User: The target is an Hpt domain-containing protein from Paraburkholderia: MLESICNPDCTPLFETALELANDDEALARRLLHMIVETNRSTLDSLRACVAADDWAGVGSAAHHIAGSARMLGRYGLLAALIHLEGTARQRDIPLLTIVLPRVVDAIEHLDRSIEETLGFDGGL

The starting binder is a nanobody: QVQLQESGGGLVQPGGSLRLSCAASGRISSSSFVSWFRQAPGKEREFVAVARWNGSKTFYADSVQGRFTVSRDDAKNTVYLQMNSLKPEDTAVYYCAILNLPPSSSIRLYWGQGTQVTVSS

How does it sit?

Reply: CDR1, CDR2 and two framework phenylalanines cover the target's V50, A51 and I93 to I98, while CDR3 reaches its R47 and L100 to E108. Numbering is sequential along each chain, not an antibody scheme. All structures and binding changes here are computed, not measured.

User: The first trial replaces the binder's S with T at position 31 and P with R at 103. S31 rests on target A51, and P103 grazes target R47. How would you describe the impact on binding?

Reply: Positive, the model predicts, so this becomes the working design. Both new residues touch the same partners, leaving the gain unexplained.

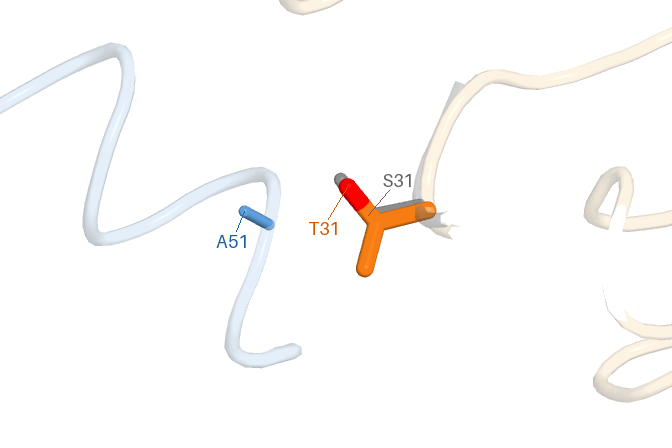
S to T at position 31 beside target A51, with the old side chain gray, the new orange and target residues blue. Each close-up shows one of several predicted models, with close polar atoms joined by dashes; a bond that most other predictions lack is treated as absent in the text.

User: What would you expect from N to D at position 100, P to A at 102, S to P at 106 and L to R at 109? N100 has no steady partner; on the target, P102 brushes R47, S106 hydrogen-bonds to E108 and L109 lies against P101.

Reply: Expect stronger binding; all four carry forward. R109 hydrogen-bonds to the target's T97 backbone, and A102's backbone to target R47, while D100 and P106 make only glancing contact. The new bonds may outweigh the one lost to E108.

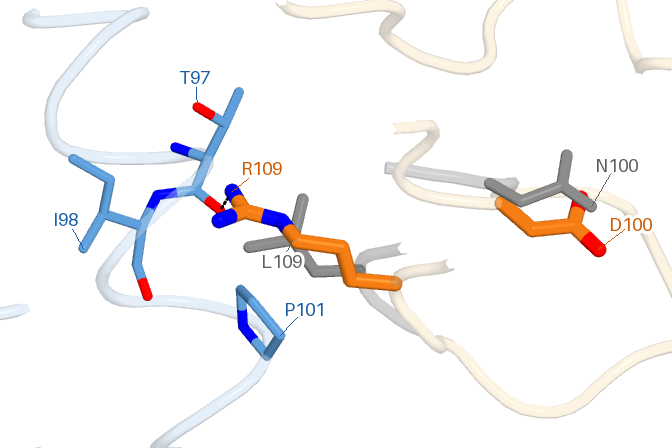
L to R at position 109 and N to D at 100, with target T97, I98 and P101.

User: A102 has that backbone bond, and R103 skims target R47. How does A to G at position 102 with R to P at 103 compare with the working design?

Reply: Its predicted affinity matches closely, so the working design stays. The bond goes, but binder L101 now leans on target R47, perhaps compensating.

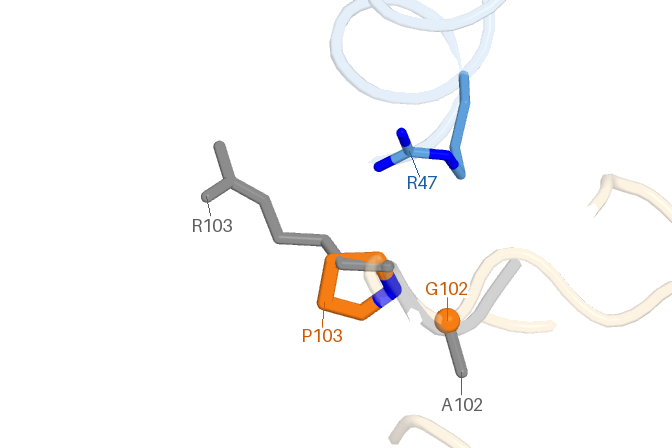
A to G at position 102 and R to P at 103, beside target R47.

User: F59 covers target I93 and P94, and L101 meets target V50. Does F to Y at position 59 with L to E at 101 gain affinity?

Reply: No, predicted affinity falls sharply. Both keep their partners, but A102's bond to target R47 disappears. A carboxylate against valine is plausibly costly, though the tyrosine may contribute.

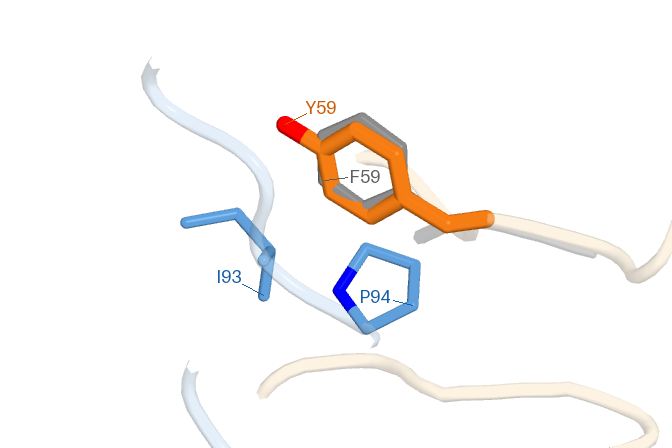
F to Y at position 59, with target I93 and P94.

User: How do R to L at position 52 and A to R at 102 affect recognition? R52 bonds to the target's V50 backbone and forms a salt bridge with its D53; A102 bonds to its R47.

Reply: Predicted recognition suffers badly, and no reliable pose emerges. Leucine cannot make those polar contacts, and another arginine near target R47 may be repelled.

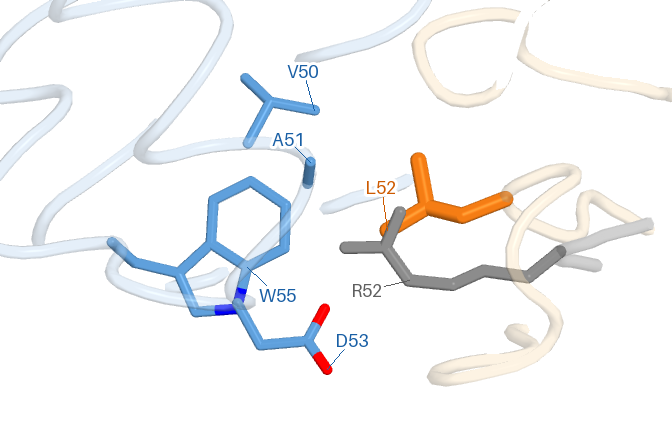
R to L at position 52, with target V50, A51, D53 and W55.

User: Take T to S at position 31, R to N at 52, R to S at 103 and R to L at 109. The old residues meet target A51, V50 and D53, R47, and T97, respectively. Would binding remain the same?

Reply: No, it is predicted to drop steeply, with the placement uncertain. Positions 31 and 109 merely revert, so I suspect the lost salt bridge at 52, though nothing isolates it.

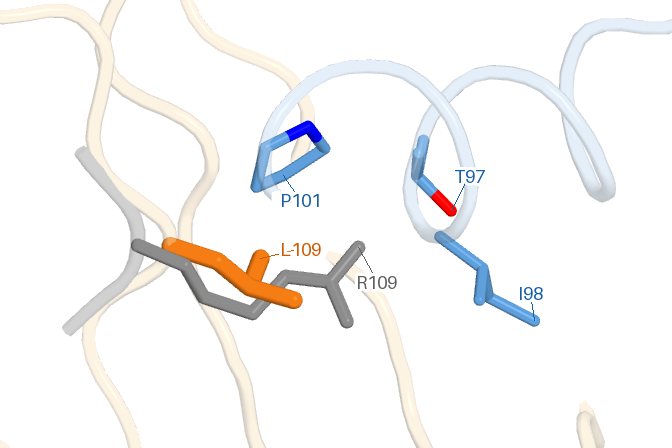
R to L at position 109, with target T97, I98 and P101.

User: What is the impact of F to S at position 33, F to A at 59, A to W at 102 and R to F at 109? Both phenylalanines touch target I93, F33 and R109 meet its T97, and A102 bonds to its R47.

Reply: Strongly negative in the prediction, with no dependable pose. Removing both rings probably strips the cover from target I93.

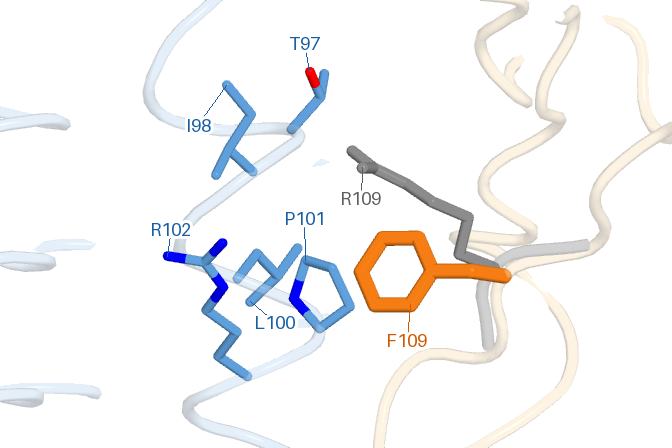
R to F at position 109, overlaid on the earlier pose, with target T97, I98 and P101.

User: What would you expect from R to Y at position 52 and R to Q at 103? R52 holds target V50 and D53, while R103 only grazes target R47.

Reply: Expect much weaker binding; the model cannot settle on a pose. Since proline is tolerated at 103 in an earlier pair, tyrosine is the likelier culprit, perhaps fitting poorly beside target D53.

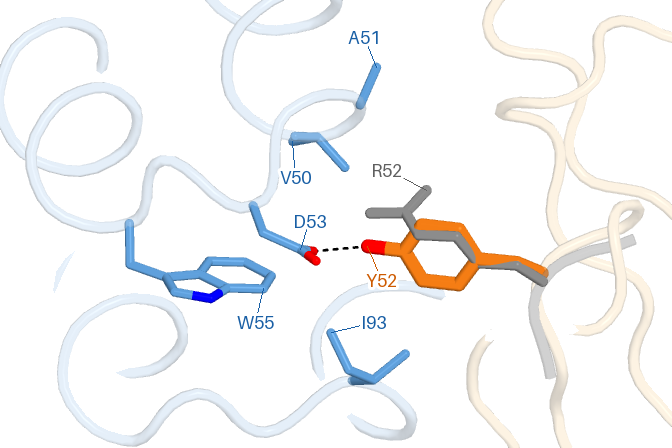
R to Y at position 52, with target V50, A51 and D53.

User: T31 rests on target A51, and S104 has no steady partner. How does T to A at position 31 with S to G at 104 compare?

Reply: It outperforms the working design in predicted affinity and takes its place. A31 keeps its contact and G104 makes none. Backbone bonding to target R47 passes from A102 and S105 to L101, and both L101 and R103 lie against that arginine, despite R103's like charge. Glycine's flexibility may let the loop resettle.

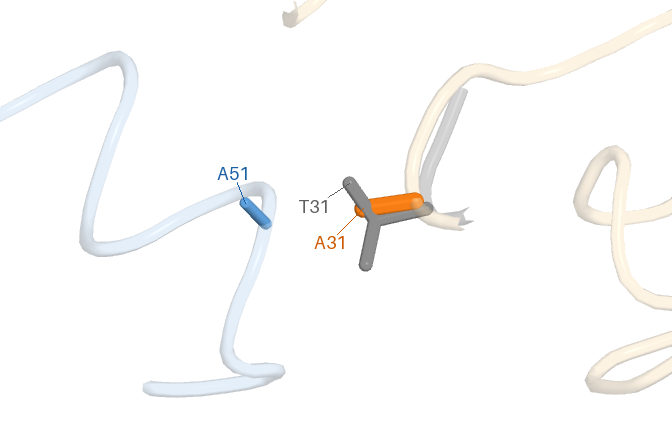
T to A at position 31, beside target A51.

User: F33 sits on target I93 and T97, and P106 brushes target E108. Does F to T at position 33 with P to L at 106 gain affinity?

Reply: No, computed affinity is greatly reduced. T33 scarcely reaches target T97, L106 stays peripheral, and binder F37 and L99 lose target I98 and T97. The missing ring probably loosens the surrounding packing.

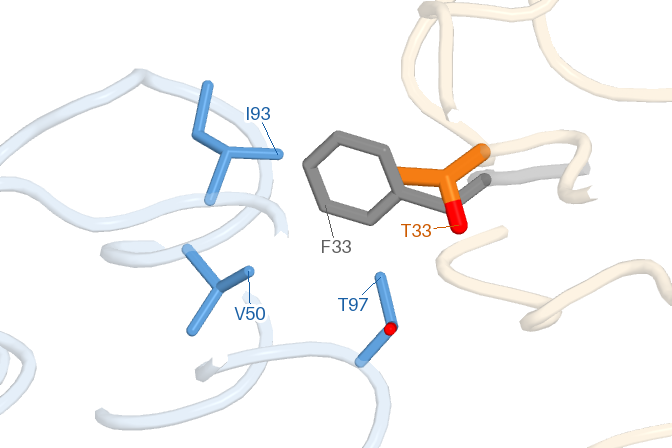
F to T at position 33, with target V50, I93 and T97.

User: How is recognition affected by V to Q at position 50, K to H at 57, F to I at 59 and L to H at 99? The first three old residues cover target I93 and P94 between them; L99 covers its T97 and P101.

Reply: Modelled recognition suffers greatly, without a trustworthy pose. Glutamine and histidine probably suit this largely nonpolar surface poorly, though blame cannot be apportioned.

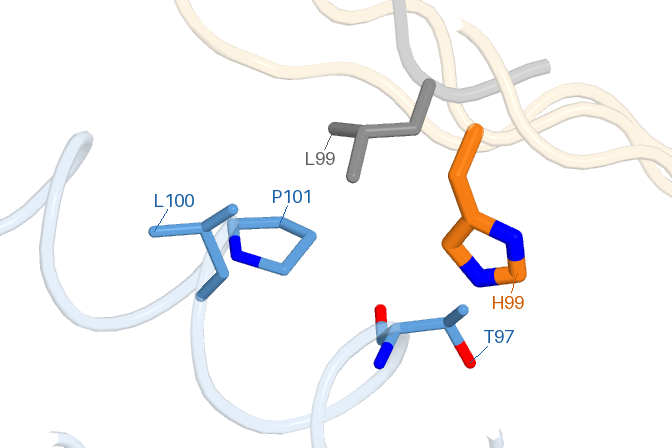
L to H at position 99, with target T97, L100 and P101.

User: L101 touches target R47 and V50, and I107 touches its R47, L100 and V104. With L to F at position 101 and I to L at 107, would binding stay the same?

Reply: No, the model predicts a large decrease. F101 meets target V50 and L100, L107 keeps only V104, and both lose R47, as does binder R103. Shape seems to matter beyond hydrophobicity.

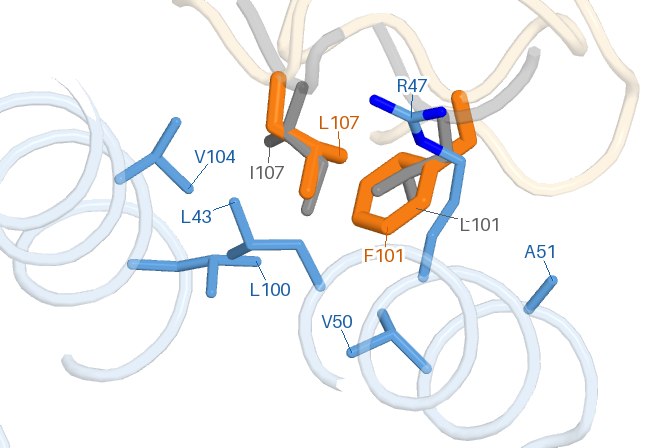
L to F at position 101 and I to L at 107, with target R47, V50, L100 and V104.

User: What is the impact of V to Y at position 50, R to Y at 52, K to E at 57 and R to S at 109? In order, the old residues touch target P94; V50, A51 and D53; I93; and T97 and P101.

Reply: Heavily negative, the model suggests, and it finds no convincing pose. Two tyrosines may crowd the interface, while losing positive charge could weaken attraction to target D53.

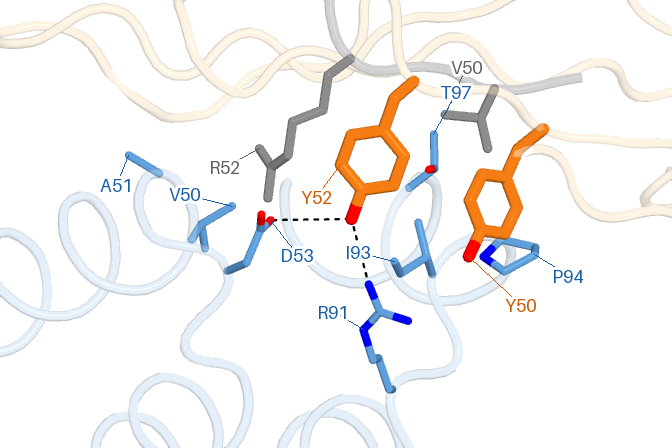
V to Y at position 50 and R to Y at 52, with target D53, I93 and P94.

User: What would you expect from S to T at position 35, R to F at 103, S to E at 105 and I to T at 107? S35 grazes target T97; the others touch its R47, with I107 also on L100 and V104.

Reply: Expect far weaker binding. T35 and E105 make slight contact, F103 turns to target D44, and T107 meets its P101 and V104. Binder L101 loses its backbone bond, so a loosened hold on target R47 may be responsible.

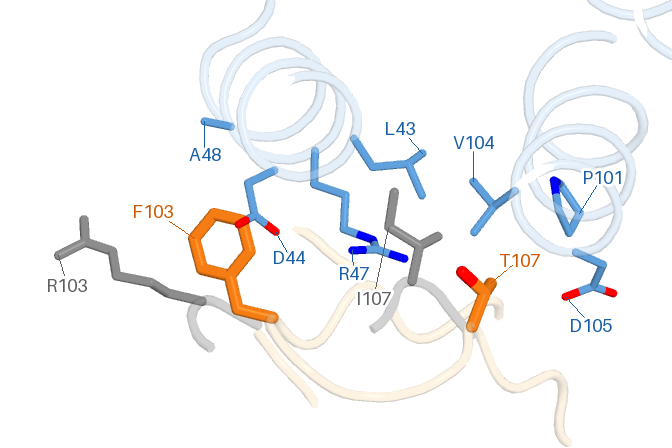
I to T at position 107 and R to F at 103, with target D44, R47, P101 and V104.

User: How does R to T at position 52, F to W at 59, L to V at 101 and I to T at 107 compare? R52 pairs with target D53, F59 covers its I93 and P94, and L101 and I107 flank its R47.

Reply: Predicted affinity is about level, so the working design stays. The pose shifts: T52 hydrogen-bonds to target D53 and touches its W55, W59 covers the same pair, V101 keeps the backbone bond, and T107 loses steady contact. R52 and I107 thus appear replaceable in this altered arrangement.

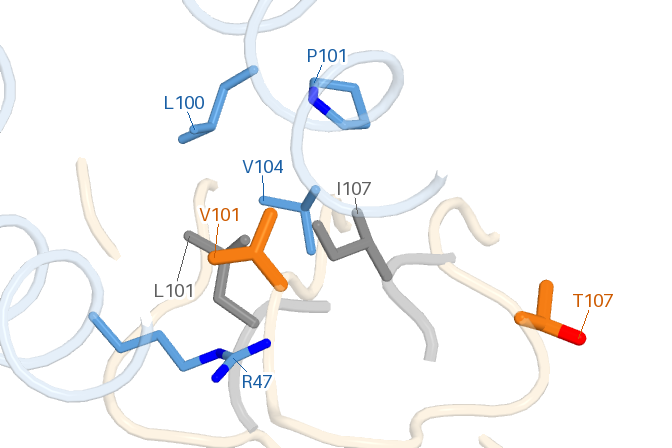
L to V at position 101 and I to T at 107, with the old binder overlaid on the new pose beside target R47, L100, P101 and V104.

User: Does L to I at position 101 with I to V at 107 gain affinity? L101 holds target R47 and V50; I107 holds its R47, L100 and V104.

Reply: No, predicted affinity drops substantially. V107 keeps its partners, but I101 trades target R47 for A51, and binder R103 and R108 lose target R47 and E108. Small shape changes may displace the loop.

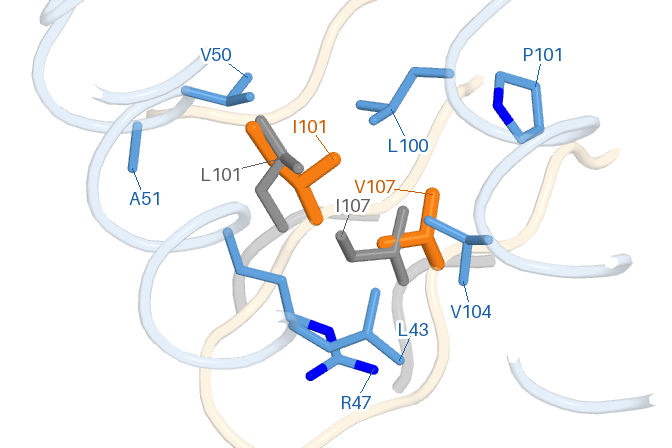
L to I at position 101 and I to V at 107, with target R47, V50, A51 and V104.

User: A102 skims target R47, and R108 forms a salt bridge with target E108. How do A to Y at position 102 and R to H at 108 affect recognition?

Reply: Predicted recognition suffers. Y102 remains marginal, H108 has no steady partner, and L101's backbone bond goes. Histidine, shorter and mostly uncharged, probably cannot sustain the salt bridge.

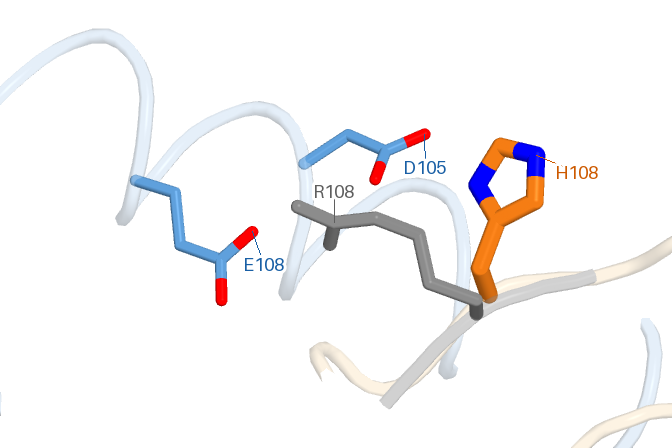
R to H at position 108, with target D105 and E108.

User: Which design is best overall?

Reply: The working design from the ninth trial, predicted to bind far better than the start. It carries A31, D100, A102, R103, G104, P106 and R109: QVQLQESGGGLVQPGGSLRLSCAASGRISSASFVSWFRQAPGKEREFVAVARWNGSKTFYADSVQGRFTVSRDDAKNTVYLQMNSLKPEDTAVYYCAILDLARGSPIRRYWGQGTQVTVSS

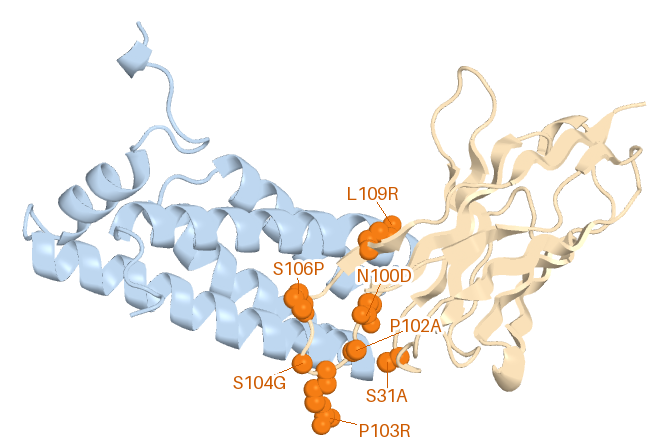
The final complex, with the target pale blue, the binder pale orange and changed side chains as orange spheres.

User: What does this target want from a binder?

Reply: The predictions favor hydrophobic cover over target I93, P94, T97, I98 and P101, supplied by binder F33, F37, F47, V50, L99 and an aromatic at 59. Around target R47, they favor binder L101 and I107, with a backbone hydrogen bond from the loop. Binder R52, R108 and R109 provide polar anchors to target D53, E108 and the T97 backbone, although threonine serves at 52 in a shifted pose. Small residues suit binder positions 31 and 104.

They disfavor shrinking the aromatics, putting polar groups on the nonpolar patch, leucine, asparagine or tyrosine at 52, and bulk at 102. Every replacement is tried in company, so these individual preferences remain inferences.